# Side-chain replacements in a minibinder for the DR_0888 BON domain

The target was the BON domain of the uncharacterized protein DR_0888 from Deinococcus radiodurans.

Target sequence: DTSRIAKAVLSAIRGNGELANNPIDVLQSGNSVILRGAVDSDHELRLAEQLARGVQGVSGVDISGLRVAQ

Starting binder sequence: SIEASRQKKIAVHQDFLQYLENLRAELEAAGKPELEELLELAEEAIEIAKEILRGLDRPDSQSPEVQEQIEINISSFVDVMEAVIAKLDQL

Predicted starting complex, target first:
């Protein structure tokens, strides 16, 4: 399905109190995921990546499109 | 490792490129005027995906300057892909 992983990743991000208020977009192709947007710290970069990787079926995540806002 | 992380990113963007090349081929084969805007968006997304892959493949890919350009290209890629998806949803 072209959207199940993206929806699950977005749900995981929006359900996490440290990330819920950050503007993060999720794009899916097959089992691959791209994240784009802004987070508040390097910790939050790693957290977003970890949440995406934790969704069943994800084989790869690229967080290069995330910026740490100052 | 840095190299393992880079290879995973390459694989991710290759998956998007493969999808887009297949879509472009289908749209070209159909040859329908009402699909021309979608074809143009797919072609734009393809070119951006290739640019991202070229950046990831550079010897200096880890430099702040190349990483910043990759981030910019990924942002543009997401914008175009969202337009592609929106057009597909209209079909």
């Amino acid at each position: 399905d072209t959207s199940r992983i993206a929806k699950a990743v977005l749900s995981a991000i929006r359900g996490n109190g440290e990330l819920a208020n950050n503007p993060i977009d999720v794009l899916q192709s097959g089992n691959s995921v791209i994240l784009r947007g802004a987070v508040d710290s390097d910790h939050e970069l790693r957290l977003a990546e970890q949440l995406a990787r934790g969704v069943q079926g994800v084989s790869g995540v690229d967080i290069s499109g995330l910026r740490v806002a100052q | 490792s840095i190299e393992a992380s880079r290879q995973k990113k390459i694989a991710v963007h290759q998956d998007f490129l493969q999808y887009l090349e297949n879509l472009r081929a289908e749209l070209e084969a159909a040859g329908k005027p009402e699909l021309e805007e979608l074809l143009e968006l797919a072609e734009e997304a393809i070119e951006i995906a290739k640019e991202i892959l070229r950046g990831l493949d550079r010897p200096d890919s880890q430099s702040p300057e190349v990483q910043e350009q990759i981030e910019i290209n990924i942002s543009s890629f997401v914008d175009v892909m969202e337009a592609v998806i929106a057009k597909l949803d209209q079909l």

All structures and binding changes here came from a model's prediction of each variant's interface, not from measurement.

## Asp15Ile

Relative to the starting design, the first incumbent, Asp15Ile was predicted to be highly detrimental to binding. Asp15, in the binder's first helix, had rested against the target's Ser32 and hydrogen-bonded to it. Isoleucine's side chain cannot form such a bond, which may explain the loss, but the candidate could not be placed reliably enough to tell.

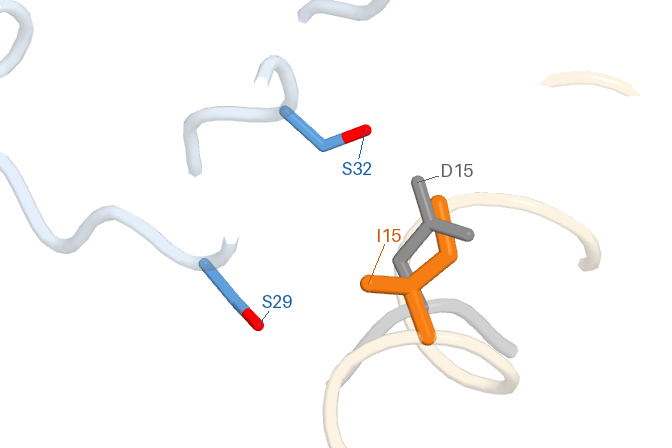
Asp15Ile is shown near the target's Ser29 and Ser32, with the old side chain gray, the new one orange and target residues blue. Here and below, any dashes link polar atoms that lie close in one sampled model; the text counts only contacts that most of the models share.

## Ile70Tyr

The Ile70Tyr candidate was compared with the incumbent, and its predicted binding was far worse. Ile70, in the binder's third helix, had only grazed the target's Ser64. Tyrosine packed against that serine and hydrogen-bonded to the target's Asp62. Elsewhere, the binder's Ile74 lost its packing, and its Asp89 approached the like-charged Asp1 of the target. The bulky ring may have made its contacts by shifting the whole binder.

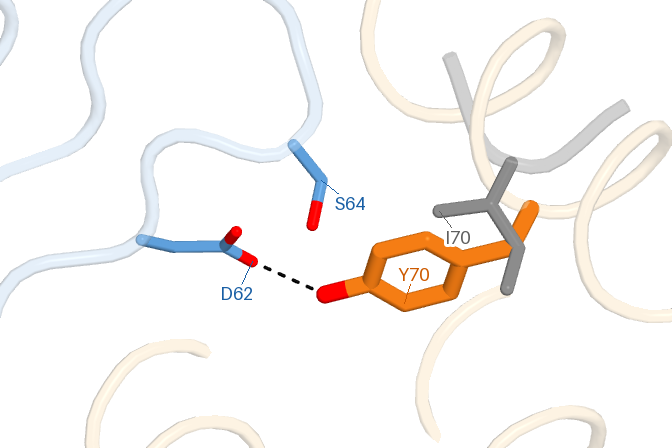
Ile70Tyr is shown with the target's Asp62 and Ser64.

## Lys8Glu

The binder bearing Lys8Glu outperformed the incumbent in the prediction and took its place. Lys8, in the first helix, had held a positive charge near the target's positive Arg53. Glutamate formed a salt bridge with that arginine, lay against the target's Gly60 and hydrogen-bonded to the backbone of its Val61. Relief of the repulsion, together with these contacts, apparently outweighed some lost packing at the binder's Ile74 and Ser75.

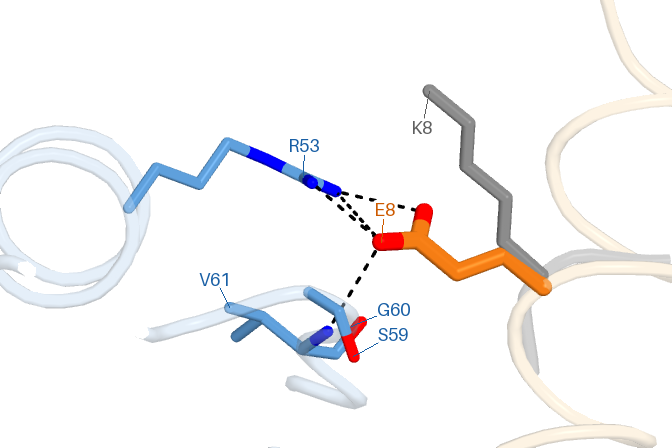
Lys8Glu is shown with the target's Arg53, Ser59, Gly60 and Val61.

## Asp15Asn

As a result of Asp15Asn, predicted affinity increased slightly, and the replacement was carried forward. In the incumbent, aspartate had hydrogen-bonded to the target's Ser32 and, through its own backbone, to Ser29. Asparagine hydrogen-bonded to Ser29 and packed against both serines. Considered alongside the isoleucine result, this suggested that these target hydroxyls suited a small polar partner, with no need for a charge.

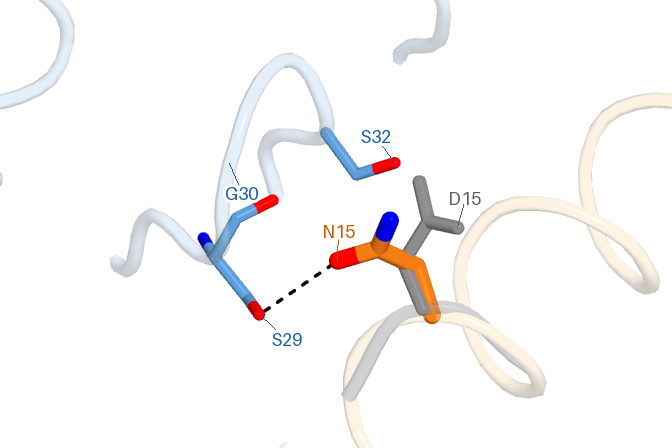
Asp15Asn appears beside the target's Ser29, Gly30 and Ser32.

## Ile74Trp

Ile74Trp was expected to be very damaging to binding relative to the incumbent, which was retained. Ile74, in the third helix, had sat against the target's loop residues Ser64 and Gly65. The tryptophan candidate had no dependable bound arrangement, so its contacts were uncertain. A large indole ring may simply not have fitted so close to the loop.

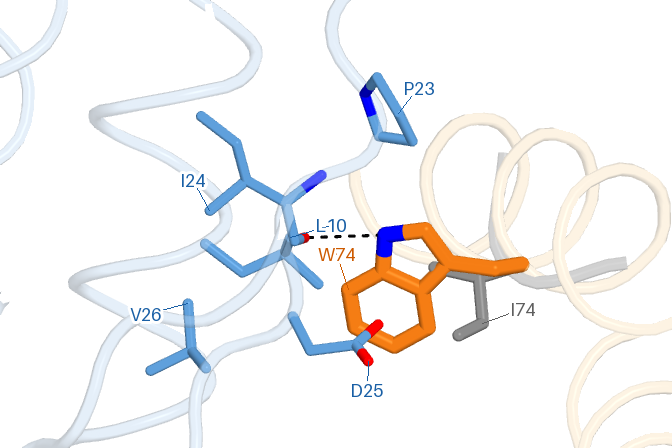
Ile74Trp is shown with the old binder superimposed on the new pose, near the target's Leu10, Pro23, Ile24, Asp25 and Val26.

## Glu71Phe

When Glu71Phe was assessed against the incumbent, its modelled binding was slightly better, and it became the new incumbent. Glu71, in the third helix, had by then only brushed the target's Ser64 through Arg67. Phenylalanine settled against Gly65 and Arg67 in that stretch, while the binder's Glu68 gained a salt bridge to the same arginine. A flat ring can lie well against glycine and arginine, although the benefit could also have come from the new charge pair.

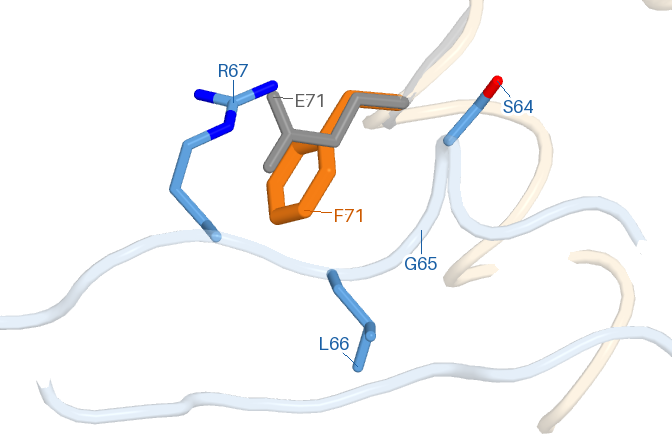
Glu71Phe is shown with the target's Ser64, Gly65, Leu66 and Arg67.

## Val12Ser

The binder bearing Val12Ser was predicted to underperform the incumbent by a wide margin and was set aside. Val12, in the first helix, had nestled among the target's Ser32, Ile34, Gly60 and Val61. Serine offered only a hydrogen bond to Ser32, and the binder's Glu8 and Asn15 lost hydrogen bonds of their own. Valine's nonpolar packing probably also held these neighbors in position.

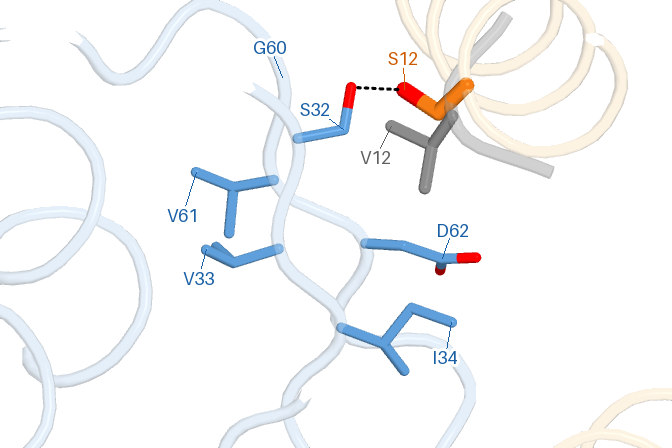
Val12Ser appears among the target's Ser32 to Ile34 and Gly60 to Asp62.

## Val12Ile

With Val12Ile, computed affinity decreased slightly, so the incumbent stood. Isoleucine kept valine's target partners and also reached the target's Asp62. However, the binder's Asn15 and Phe16 no longer packed against the target's Ser32, and Glu8 of the binder lost its bond to the target backbone. The site seemed so snug that even an extra methylene group disturbed its surroundings.

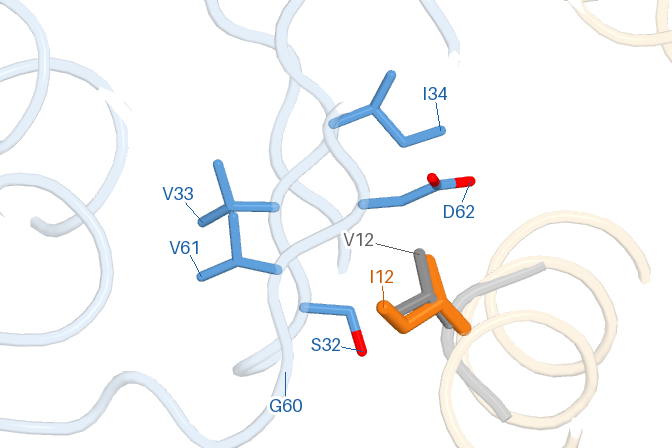
Val12Ile is shown with the target's Ser32 to Ile34 and Gly60 to Asp62.

## Phe16Val

Relative to the incumbent, Phe16Val was predicted to be detrimental to binding, and it was not kept. Phe16, in the first helix, had spread across the target's strand residues Leu27, Gln28, Ser29, Ser32 and Ile34. Valine reached only Ser29, and the binder's Asn15 lost its hold on that serine. Although hydrophobic, valine was presumably too small to cover this surface.

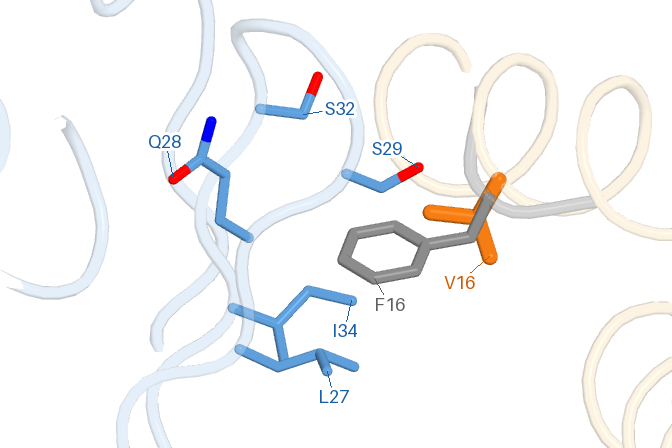
Phe16Val is shown with the target's Leu27, Gln28, Ser29, Ser32 and Ile34.

## Ile70Leu

The Ile70Leu candidate was judged about equivalent to the incumbent in predicted binding, and isoleucine stayed. Where isoleucine had skimmed the target's Ser64, leucine made no lasting contact. Position 70 thus appeared to contribute little directly, accepting a similar aliphatic side chain despite its earlier intolerance of the larger tyrosine.

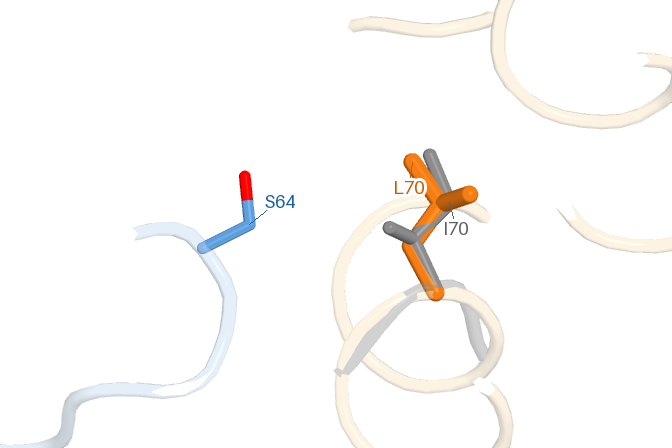
Ile70Leu appears beside the target's Ser64.

## Phe16Gln

The binder bearing Phe16Gln fell far short of the incumbent in the prediction and was dropped. Glutamine touched and hydrogen-bonded to the target's Ser29 but gave up the ring's other target contacts, including those with Leu27 and Ile34. As with valine, lost coverage was the likely cause. Placing a polar amide near these hydrophobic residues may have added to the cost.

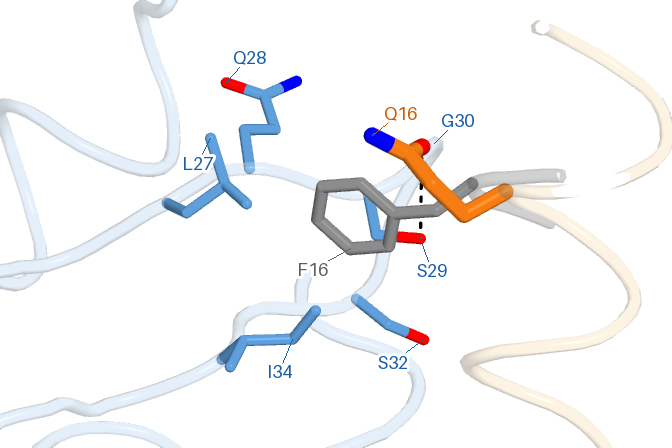
Phe16Gln is shown with the target's Leu27 to Gly30, Ser32 and Ile34.

## Glu82Leu

After Glu82Leu, predicted affinity roughly held, and the incumbent remained. Glu82, in the third helix, had formed a salt bridge with the target's Arg36 while lying near its negatively charged Asp25. Leucine exchanged both the attraction and the repulsion for packing against the target's Leu27. The gains and losses plausibly cancelled.

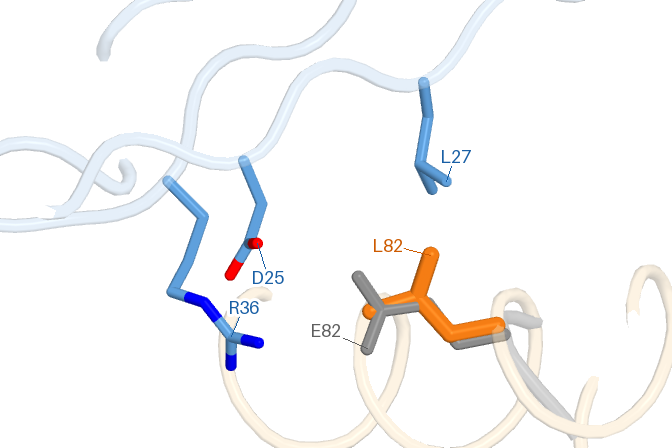
Glu82Leu is shown with the target's Asp25, Leu27 and Arg36.

## Glu8Gln

Glu8Gln was expected to be about neutral for binding relative to the incumbent, so glutamate was retained. Glutamine replaced the salt bridge to the target's Arg53 with a hydrogen bond and preserved the contacts with its Gly60 and Val61. The earlier gain at position 8 therefore probably owed more to removing lysine's positive charge and making these shared contacts than to the salt bridge itself.

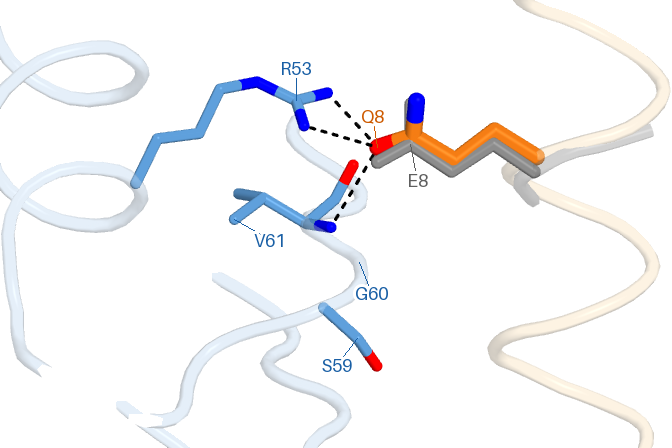
Glu8Gln appears with the target's Arg53, Ser59, Gly60 and Val61.

## Val12Phe

Set against the incumbent, the Val12Phe candidate had far worse modelled binding and was not adopted. Valine had fitted closely against the target's Ser32, Ile34, Gly60 and Val61, whereas phenylalanine gave no trustworthy placement of the binder. Crowding was a reasonable inference, given the slight penalty for isoleucine, but no contacts could confirm it.

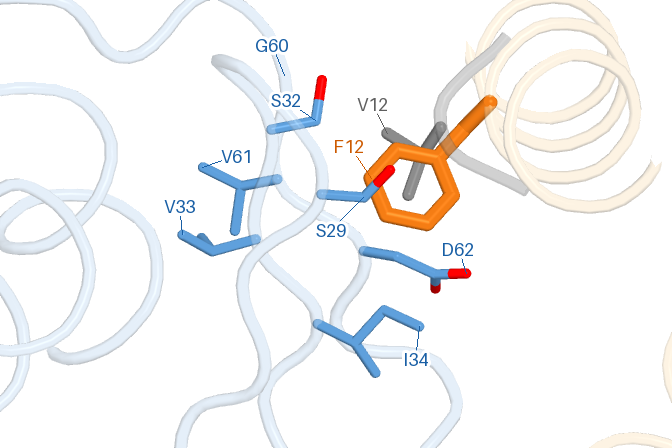
Val12Phe is shown with the target's Ser29, Ser32 to Ile34 and Gly60 to Asp62.

## Lys8Glu, Asp15Asn and Glu71Phe together

The best design overall carried Lys8Glu, Asp15Asn and Glu71Phe. Its interface was modelled with confidence, and its predicted binding was far better than that of the starting design.

Final binder sequence: SIEASRQEKIAVHQNFLQYLENLRAELEAAGKPELEELLELAEEAIEIAKEILRGLDRPDSQSPEVQEQIFINISSFVDVMEAVIAKLDQL

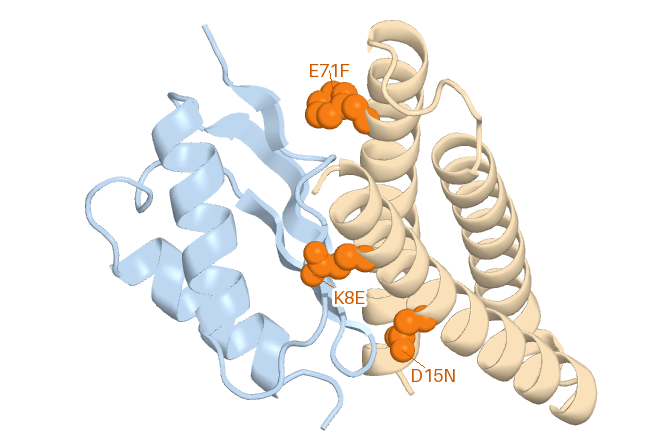
The whole final complex is shown with the target pale blue, the binder pale orange and the side chains that differ from the start as orange spheres.

On the binder's first helix, the predictions favored a compact hydrophobic valine at position 12 and a broad aromatic ring at 16, both against the target's strands around Ile34. They also favored a small hydrogen-bonding residue at 15, and glutamate or glutamine at 8, opposite the target's Arg53.

On the third helix, they favored keeping isoleucine at 74 and, slightly, placing phenylalanine at 71, both beside the target's Gly65. Positions 70 and 82 tolerated leucine. Other contacts were modelled but never tested by replacement: the binder's Lys9 and His13 met the target's Asp62, its Phe77, Val78 and Met81 covered the target's Leu27, and its Ser75 and Asp79 engaged the target's Arg36.

The choices to avoid, according to the predictions, were a positive charge at binder position 8, a polar or larger residue at 12, a branched hydrophobic residue at 15, a small or polar residue at 16, and bulky rings at 70 or 74.